A histidine on a helix, next to the exposed edge of a strand, is the landmark of this site on the acyl-CoA thioester hydrolase YbgC from Acidobacteriota. The binder is a 63-residue miniprotein. Nothing here is measured in a laboratory; all structures and binding effects are computed.

Target sequence: MTAPESERPVARVEVEVRYAETDQMGVVHHANYLVWFELARTRLCALAGCHYAEIERSGYLLMVVGATLRYRAAARYGDRVEVTARLARLASRALTFAYEVRRAGELLATGTTEHLWVEAASRRPTTLPAPLRAPFGALAGRPGGEP

Starting binder: GKEDEMVINFLRPTVRIRDPNGGFSRRELRAIRRYFRRHWPALLRILRAQGQPVEGMRLIFEF

The two are predicted to dock like this:
């Protein structure tokens, strides 16, 4: 059994909301959360020693196939928000990241992204590459980082 | 609404955006459409960086 999500490694990034990221009323658009999520999951992978550029150079990509967002309160121009990412699910061909966006402890939004492992050249689906099993196992809360 | 959930599927050649719970108002849905259309190139850059072949991608709203 894997560790509960709350006990798993977490990446935190702080983002200052820019004017260009907001609508006429200064409210952050929903698509912009996807940008913030990407920053946070990239940091999470790096904390496990899995830098995205190095994964790609080894011939693999972590292809985004879906996202969900649950909106609770607006983020606005000038806010400083903390975006967190954790690995919520690790399967043989797929994984799910979970995210929270907070302003001074207040939860503004949550979300998920779903991903498939693909070979970079062919874009064909594949399984979690062997060298990445231990680091992604650790992100998934498995003892000793086991896949 | 009080439980606004947006679901996005990235199935080449489409990005499909849905409001499955009907939580967004008509005004909010119009704002969502406008924003995604305006910032479509930025979304495509994210998708490309994350392994999607972006050529021919179409943005579809299902609401």
């Amino acid at each position: 059994m894997t560790a509960p999500e709350s006990e798993r490694p977490v990446a935190r990034v702080e983002v200052e909301v820019r004017y260009a990221e907001t609508d006429q009323m200064g409210v952050v658009h929903h698509a912009n959360y996807l940008v913030w999520f990407e920053l946070a999951r990239t940091r999470l992978c790096a904390l496990a020693g899995c830098h995205y550029a190095e994964i790609e150079r080894s011939g693999y990509l972590l292809m985004v196939v879906g996202a969900t967002l649950r909106y609770r309160a607006a983020a606005r121009y000038g806010d400083r928000v903390e975006v967190t990412a954790r690995l919520a699910r690790l399967a043989s061909r797929a994984l799910t990241f979970a995210y929270e966006v907070r302003r001074a402890g207040e939860l503004l939004a949550t979300g998920t992204t779903e991903h498939l492992w693909v070979e970079a050249a062919s874009r064909r689906p594949t399984t979690l590459p062997a060298p990445l099993r231990a680091p992604f196992g650790a992100l998934a809360g498995r003892p000793g980082g086991e896949p | 609404g009080k439980e606004d959930e947006m679901v996005i599927n990235f199935l080449r050649p489409t990005v499909r955006i849905r409001d499955p719970n009907g939580g967004f108002s008509r005004r909010e849905l119009r704002a969502i459409r406008r924003y995604f259309r305006r910032h479509w190139p930025a979304l495509l850059r994210i998708l490309r960086a994350q392994g999607q072949p972006v050529e021919g991608m179409r943005l579809i709203f299902e609401f």

That histidine is the target's His30, and the strand runs from Val64 to Tyr71. The binder lays its first strand and the following loop along this edge, while its helix reaches His30 and its neighbors. Each trial makes one mutation in the baseline, the best design so far.

Is predicted binding preserved in the F24H variant? No, it is reduced. The binder's Phe24, in a loop, rests on the target's His30, whereas the more polar histidine finds no lasting partner. Binder Gln50 picks up target Glu38, but binder Phe10 loses its backbone hydrogen bond to target Val65, and binder Asp4 stops packing against target Tyr71.

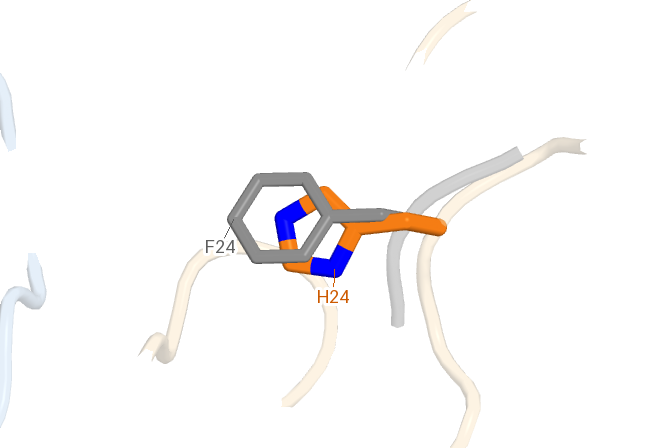
F24H, with the old binder laid onto the new pose and no target residue near enough to draw; close-ups show old side chains in gray, new ones in orange and target residues in blue. Each close-up shows one of several predicted models, with close polar atoms joined by dashes; a bond that most other predictions lack is treated as absent in the text.

Is V7S expected to be deleterious to binding? Yes, severely. Val7, on the binder's first strand, lies against the target's Thr68, and with serine no reliable bound arrangement emerges. Branched valine favors strands, so serine may weaken both the packing and the strand itself.

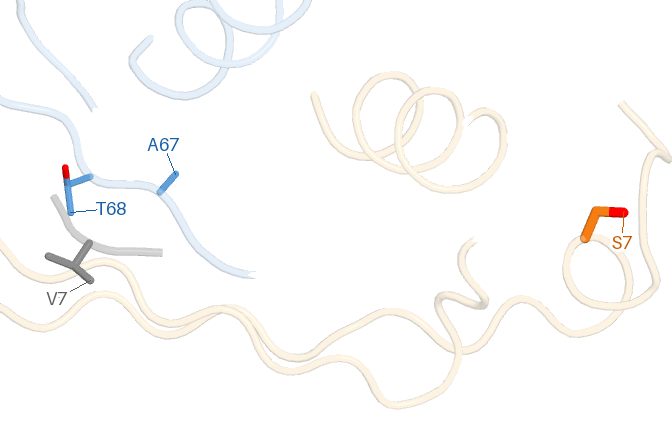
V7S laid onto the earlier design's pose, beside target Ala67 and Thr68.

Compared with the baseline, does R12A improve predicted binding? Yes, it does. Neither arginine nor alanine at this binder loop position keeps a steady hold on the target. Elsewhere, binder Glu3 settles against target Arg70, and binder Ile8 leaves target Leu34. The contacts offer no clear explanation, and the effect may be indirect. R12A joins the baseline.

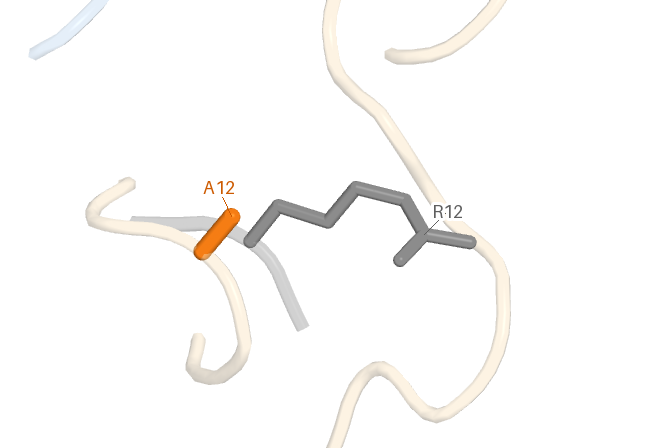
R12A, with no target residue near enough to draw.

Would the Q50R variant be expected to bind better or worse than the baseline? Much worse. Gln50, on the binder's helix, only grazes the target in this baseline, around Arg41, Tyr52 and Leu61 to Val64. Arginine forms a salt bridge with target Glu38 and leans on Tyr52, while binder Ile8 regains target Leu34 and binder Glu3 stops packing on target Arg70. These changes do not account for so large a drop, and a new salt bridge is evidently no guarantee.

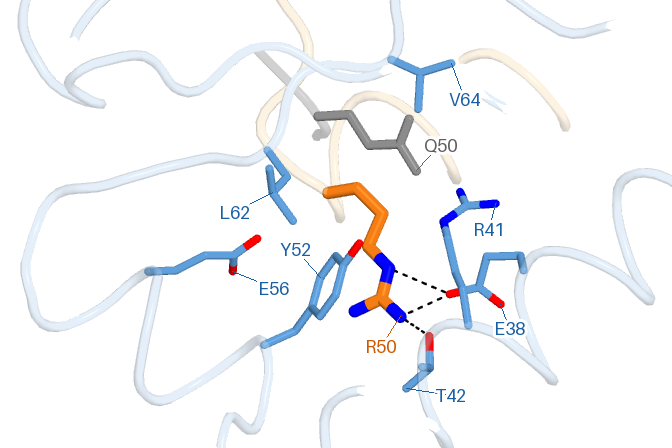
Q50R among target residues including Glu38, Arg41, Tyr52 and Glu56.

Relative to the baseline, is F10Y modelled as a tighter or a looser binder? Looser. Phe10, in the loop after the binder's first strand, covers the target's Val64, Val65 and Gly66 and makes a backbone hydrogen bond to Val65. Tyrosine keeps all of this, and the Ile8 and Glu3 contacts change as in the previous trial. Its added hydroxyl may be poorly suited to this nonpolar patch.

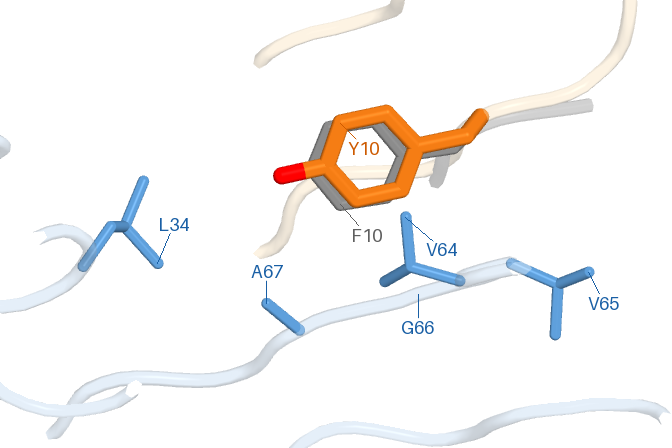
F10Y with target Leu34 and Val64 to Ala67.

Would F10E be a predicted gain or loss? A large loss. The ring that covers target Val64 to Gly66 gives way to a carboxylate, and the binder has no dependable placement. Burying a charge against valines and a glycine is probably too costly.

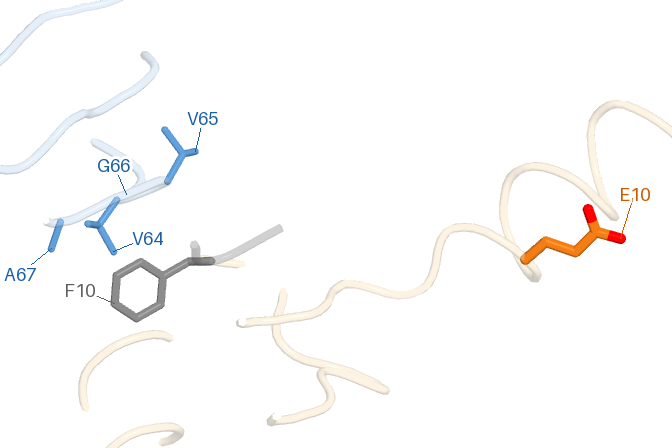
F10E laid onto the earlier design's pose, with target Val64 to Ala67.

Does predicted binding hold up in the F10L variant? No, it falls sharply. Leucine touches the same target residues as phenylalanine and keeps the backbone bond to Val65, and binder Ile8 regains target Leu34, so the contacts alone do not explain the fall. Together, the variants here suggest that a flat, wholly nonpolar ring best fills the space over Gly66, which has no side chain.

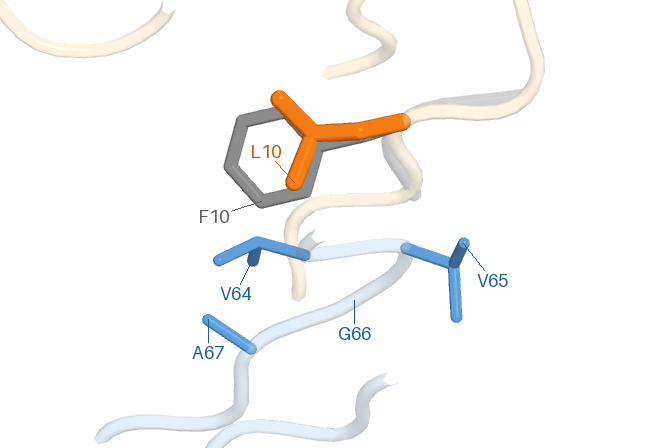
F10L with target Val64 to Ala67.

Is M6F predicted to harm binding? Yes, greatly. Met6, on the binder's first strand, packs against the target's His30 and Tyr71 while its backbone pairs with Leu69. Phenylalanine leaves the docking uncertain. A flexible methionine can plausibly thread between these rings where a rigid, bulky side chain cannot.

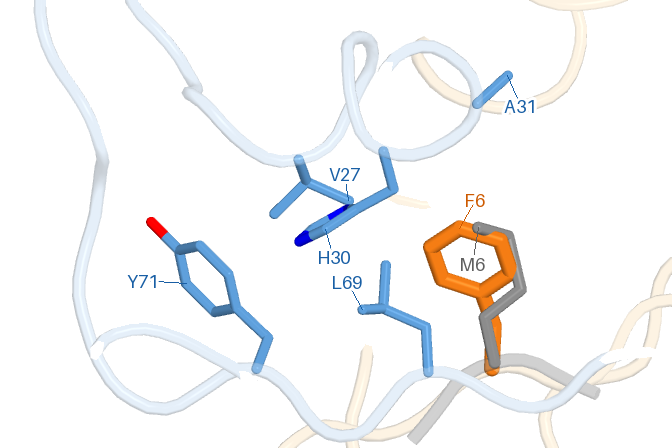
M6F near target His30, Leu69 and Tyr71.

Does I32H improve on the baseline's computed binding? No, it declines steeply. Ile32, on the binder's helix, sits against the target's His30, and histidine fails to keep that contact. The binder shifts: its Met6 backbone now pairs with target Tyr71, displacing its Asp4, and its Ile8 pairs with target Leu69. The strand has slipped by two residues, suggesting that nonpolar packing from the helix helps hold it in register.

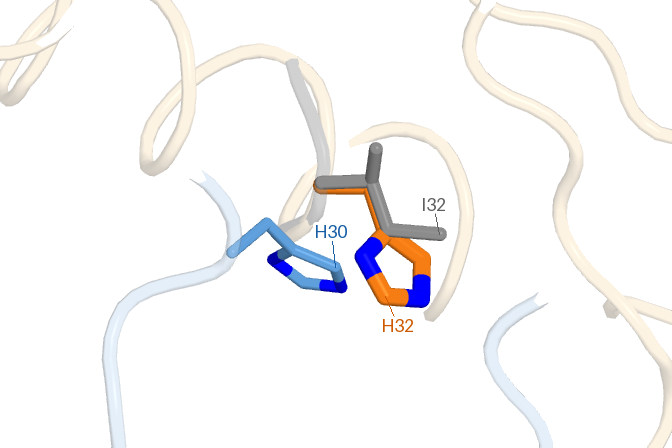
I32H and target His30, with the old binder laid onto the new pose.

For someone weighing an order of I8Q, is it predicted to bind better or worse than the baseline? Far worse. Ile8, on the binder's first strand, makes a backbone hydrogen bond to the target's Ala67. Glutamine could in principle do the same, yet no convincing complex results. The likely cost is replacing a strand-favoring, nonpolar side chain with a polar one in hydrophobic surroundings.

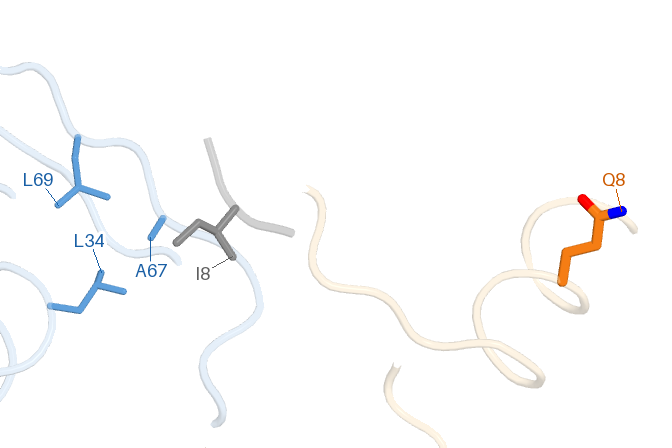
I8Q laid onto the earlier design's pose, with target Leu34, Ala67 and Leu69.

Is R48M a tighter or a looser binder in the prediction? Much looser. Arg48, on the binder's helix, merely brushes the target's Arg123, but with methionine the binder's position becomes unreliable. So faint a contact cannot explain the result; the arginine may matter to the binder's own fold.

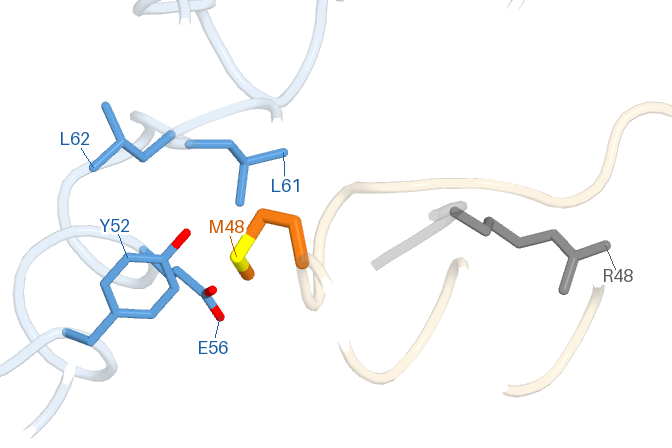
R48M laid onto the earlier design's pose, with target Tyr52, Glu56, Leu61 and Leu62.

Would E28D count as a computed gain or loss? A heavy loss. Glu28, on the binder's helix, packs against the target's His30, and the aspartate variant yields no trustworthy pose. The charge is unchanged, so aspartate's shorter reach or its lower tendency to form helices may be responsible.

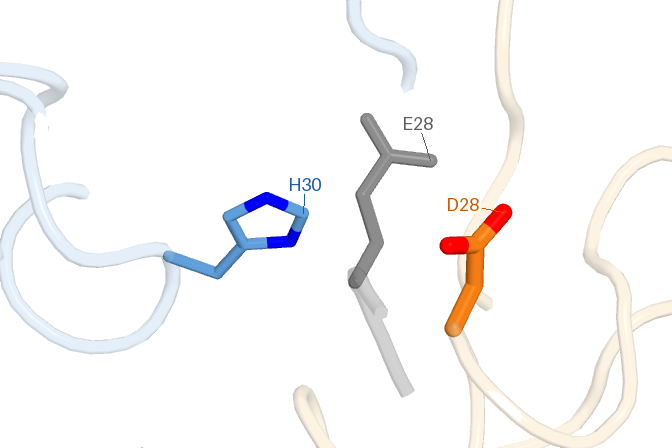
E28D beside target His30.

Is binding expected to be preserved with Q50K? Preserved and improved. Where the binder's Gln50 only skims the surface, lysine forms a salt bridge with the target's Glu56. Arginine also makes a salt bridge and fares badly, so positive charge is not the whole story; the slimmer lysine may simply fit better. Q50K is carried forward alongside R12A.

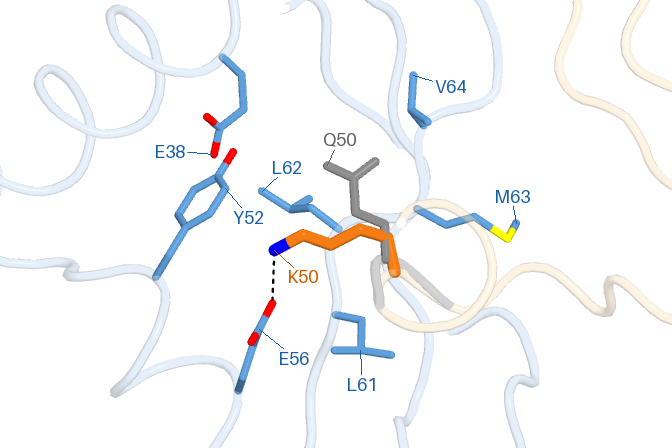
Q50K among target residues including Glu38, Tyr52 and Glu56.

Is D4L deleterious to predicted binding? No, it is advantageous. At the start of the binder's first strand, leucine keeps aspartate's backbone bond and packing with the target's Tyr71, presumably offering the ring a better nonpolar partner. The pose also shifts. Binder Glu3 gains salt bridges with target Arg70 and Arg72, while binder Phe24 and Glu28 leave target His30, and Phe24 leaves Tyr71 too. The benefit may come from this rearrangement as well as the leucine itself. D4L enters the baseline.

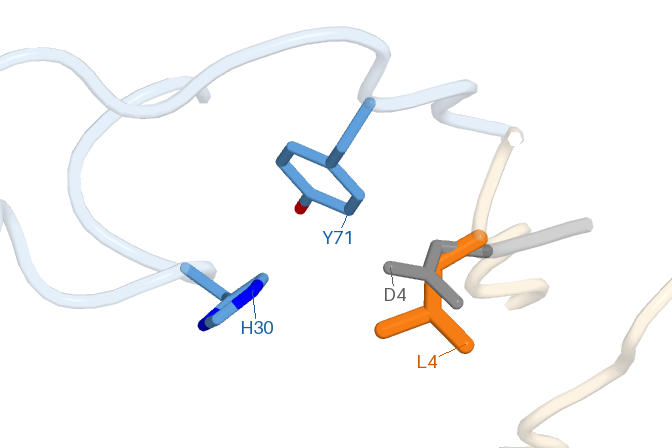
D4L with target His30 and Tyr71.

Set against this baseline, does L11A improve modelled binding? No, the two are on a par. The binder's loop residue Leu11 packs on the target's Val65, which alanine hardly reaches. That contact appears to contribute little, and the baseline keeps leucine.

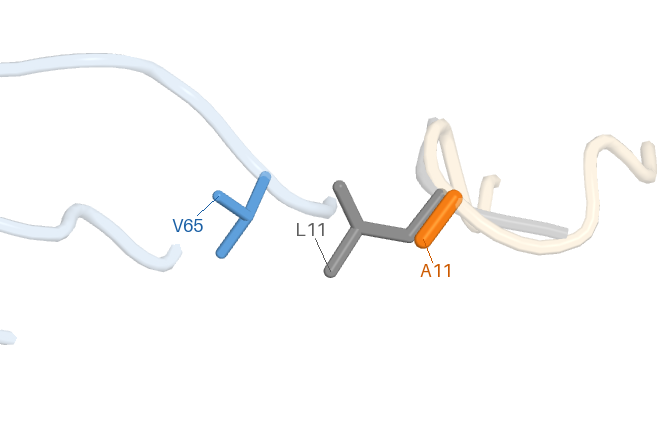
L11A beside target Val65.

If P20V were up for ordering, should better or worse binding be expected? Worse. Pro20, in a binder loop, rests against the target's Arg70. Valine makes only glancing contact, and binder Glu3 loses its salt bridge to that arginine. Proline's rigid ring may shape the loop and help position Arg70.

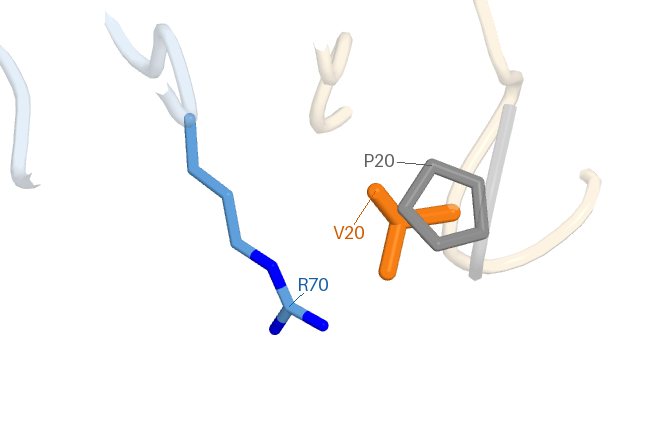
P20V beside target Arg70.

Next to the baseline, is I46N predicted to bind more tightly or more loosely? More loosely. Ile46, on the binder's helix, packs against the target's His29, Ala31 and Asn32. Asparagine scarcely touches the first two and loses the third, suggesting that this patch needs nonpolar bulk despite its polar members.

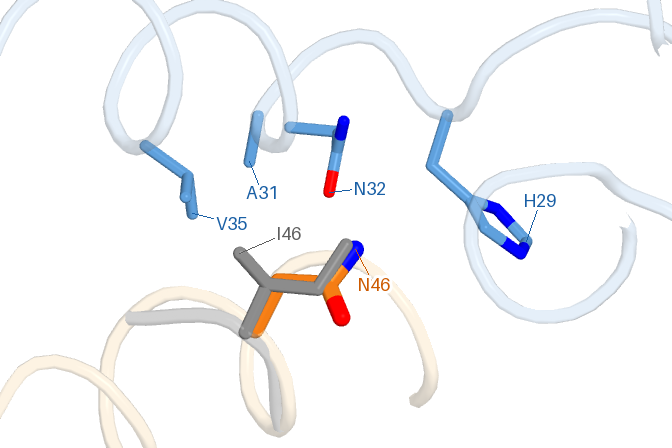
I46N with target His29, Ala31, Asn32 and Val35.

The best design overall carries D4L, R12A and Q50K. It is predicted to bind far better than the starting binder, with a confidently modelled interface.

Final binder: GKELEMVINFLAPTVRIRDPNGGFSRRELRAIRRYFRRHWPALLRILRAKGQPVEGMRLIFEF

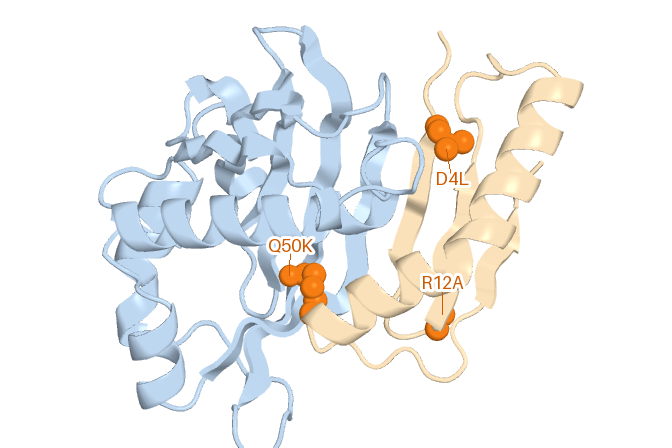
The final complex, with the target in pale blue, the binder in pale orange and the side chains that differ from the start as orange spheres.

For this target, the predictions favor a binder that pairs with the exposed strand, with its Leu4, Met6, Ile8 and Phe10 bonding through the backbone to the target's Tyr71, Leu69, Ala67 and Val65, respectively. Along that stretch they prefer leucine over aspartate at position 4, flexible methionine at 6, branched nonpolar residues at 7 and 8, and phenylalanine at 10. Binder Glu3 and Glu5 complement target Arg70, Glu3 also reaches Arg72, and Pro20 supports Arg70. Alanine is preferred to arginine at binder position 12 and is tolerated at 11.

On the binder's helix, the predictions favor nonpolar packing on target His29 to Asn32, supplied in the final pose by Tyr35, Phe36, Leu43 and Ile46. They prefer lysine at 50, which ends up against target Leu34 and Val35 and paired with Glu38, though close to the like-charged Arg41. They weigh against polar replacements at binder positions 7, 8, 10, 24, 32 and 46, phenylalanine at 6, leucine at 10 and arginine at 50. Binder Glu28 and Arg48 are also best left alone, although neither is a main contact in the final pose.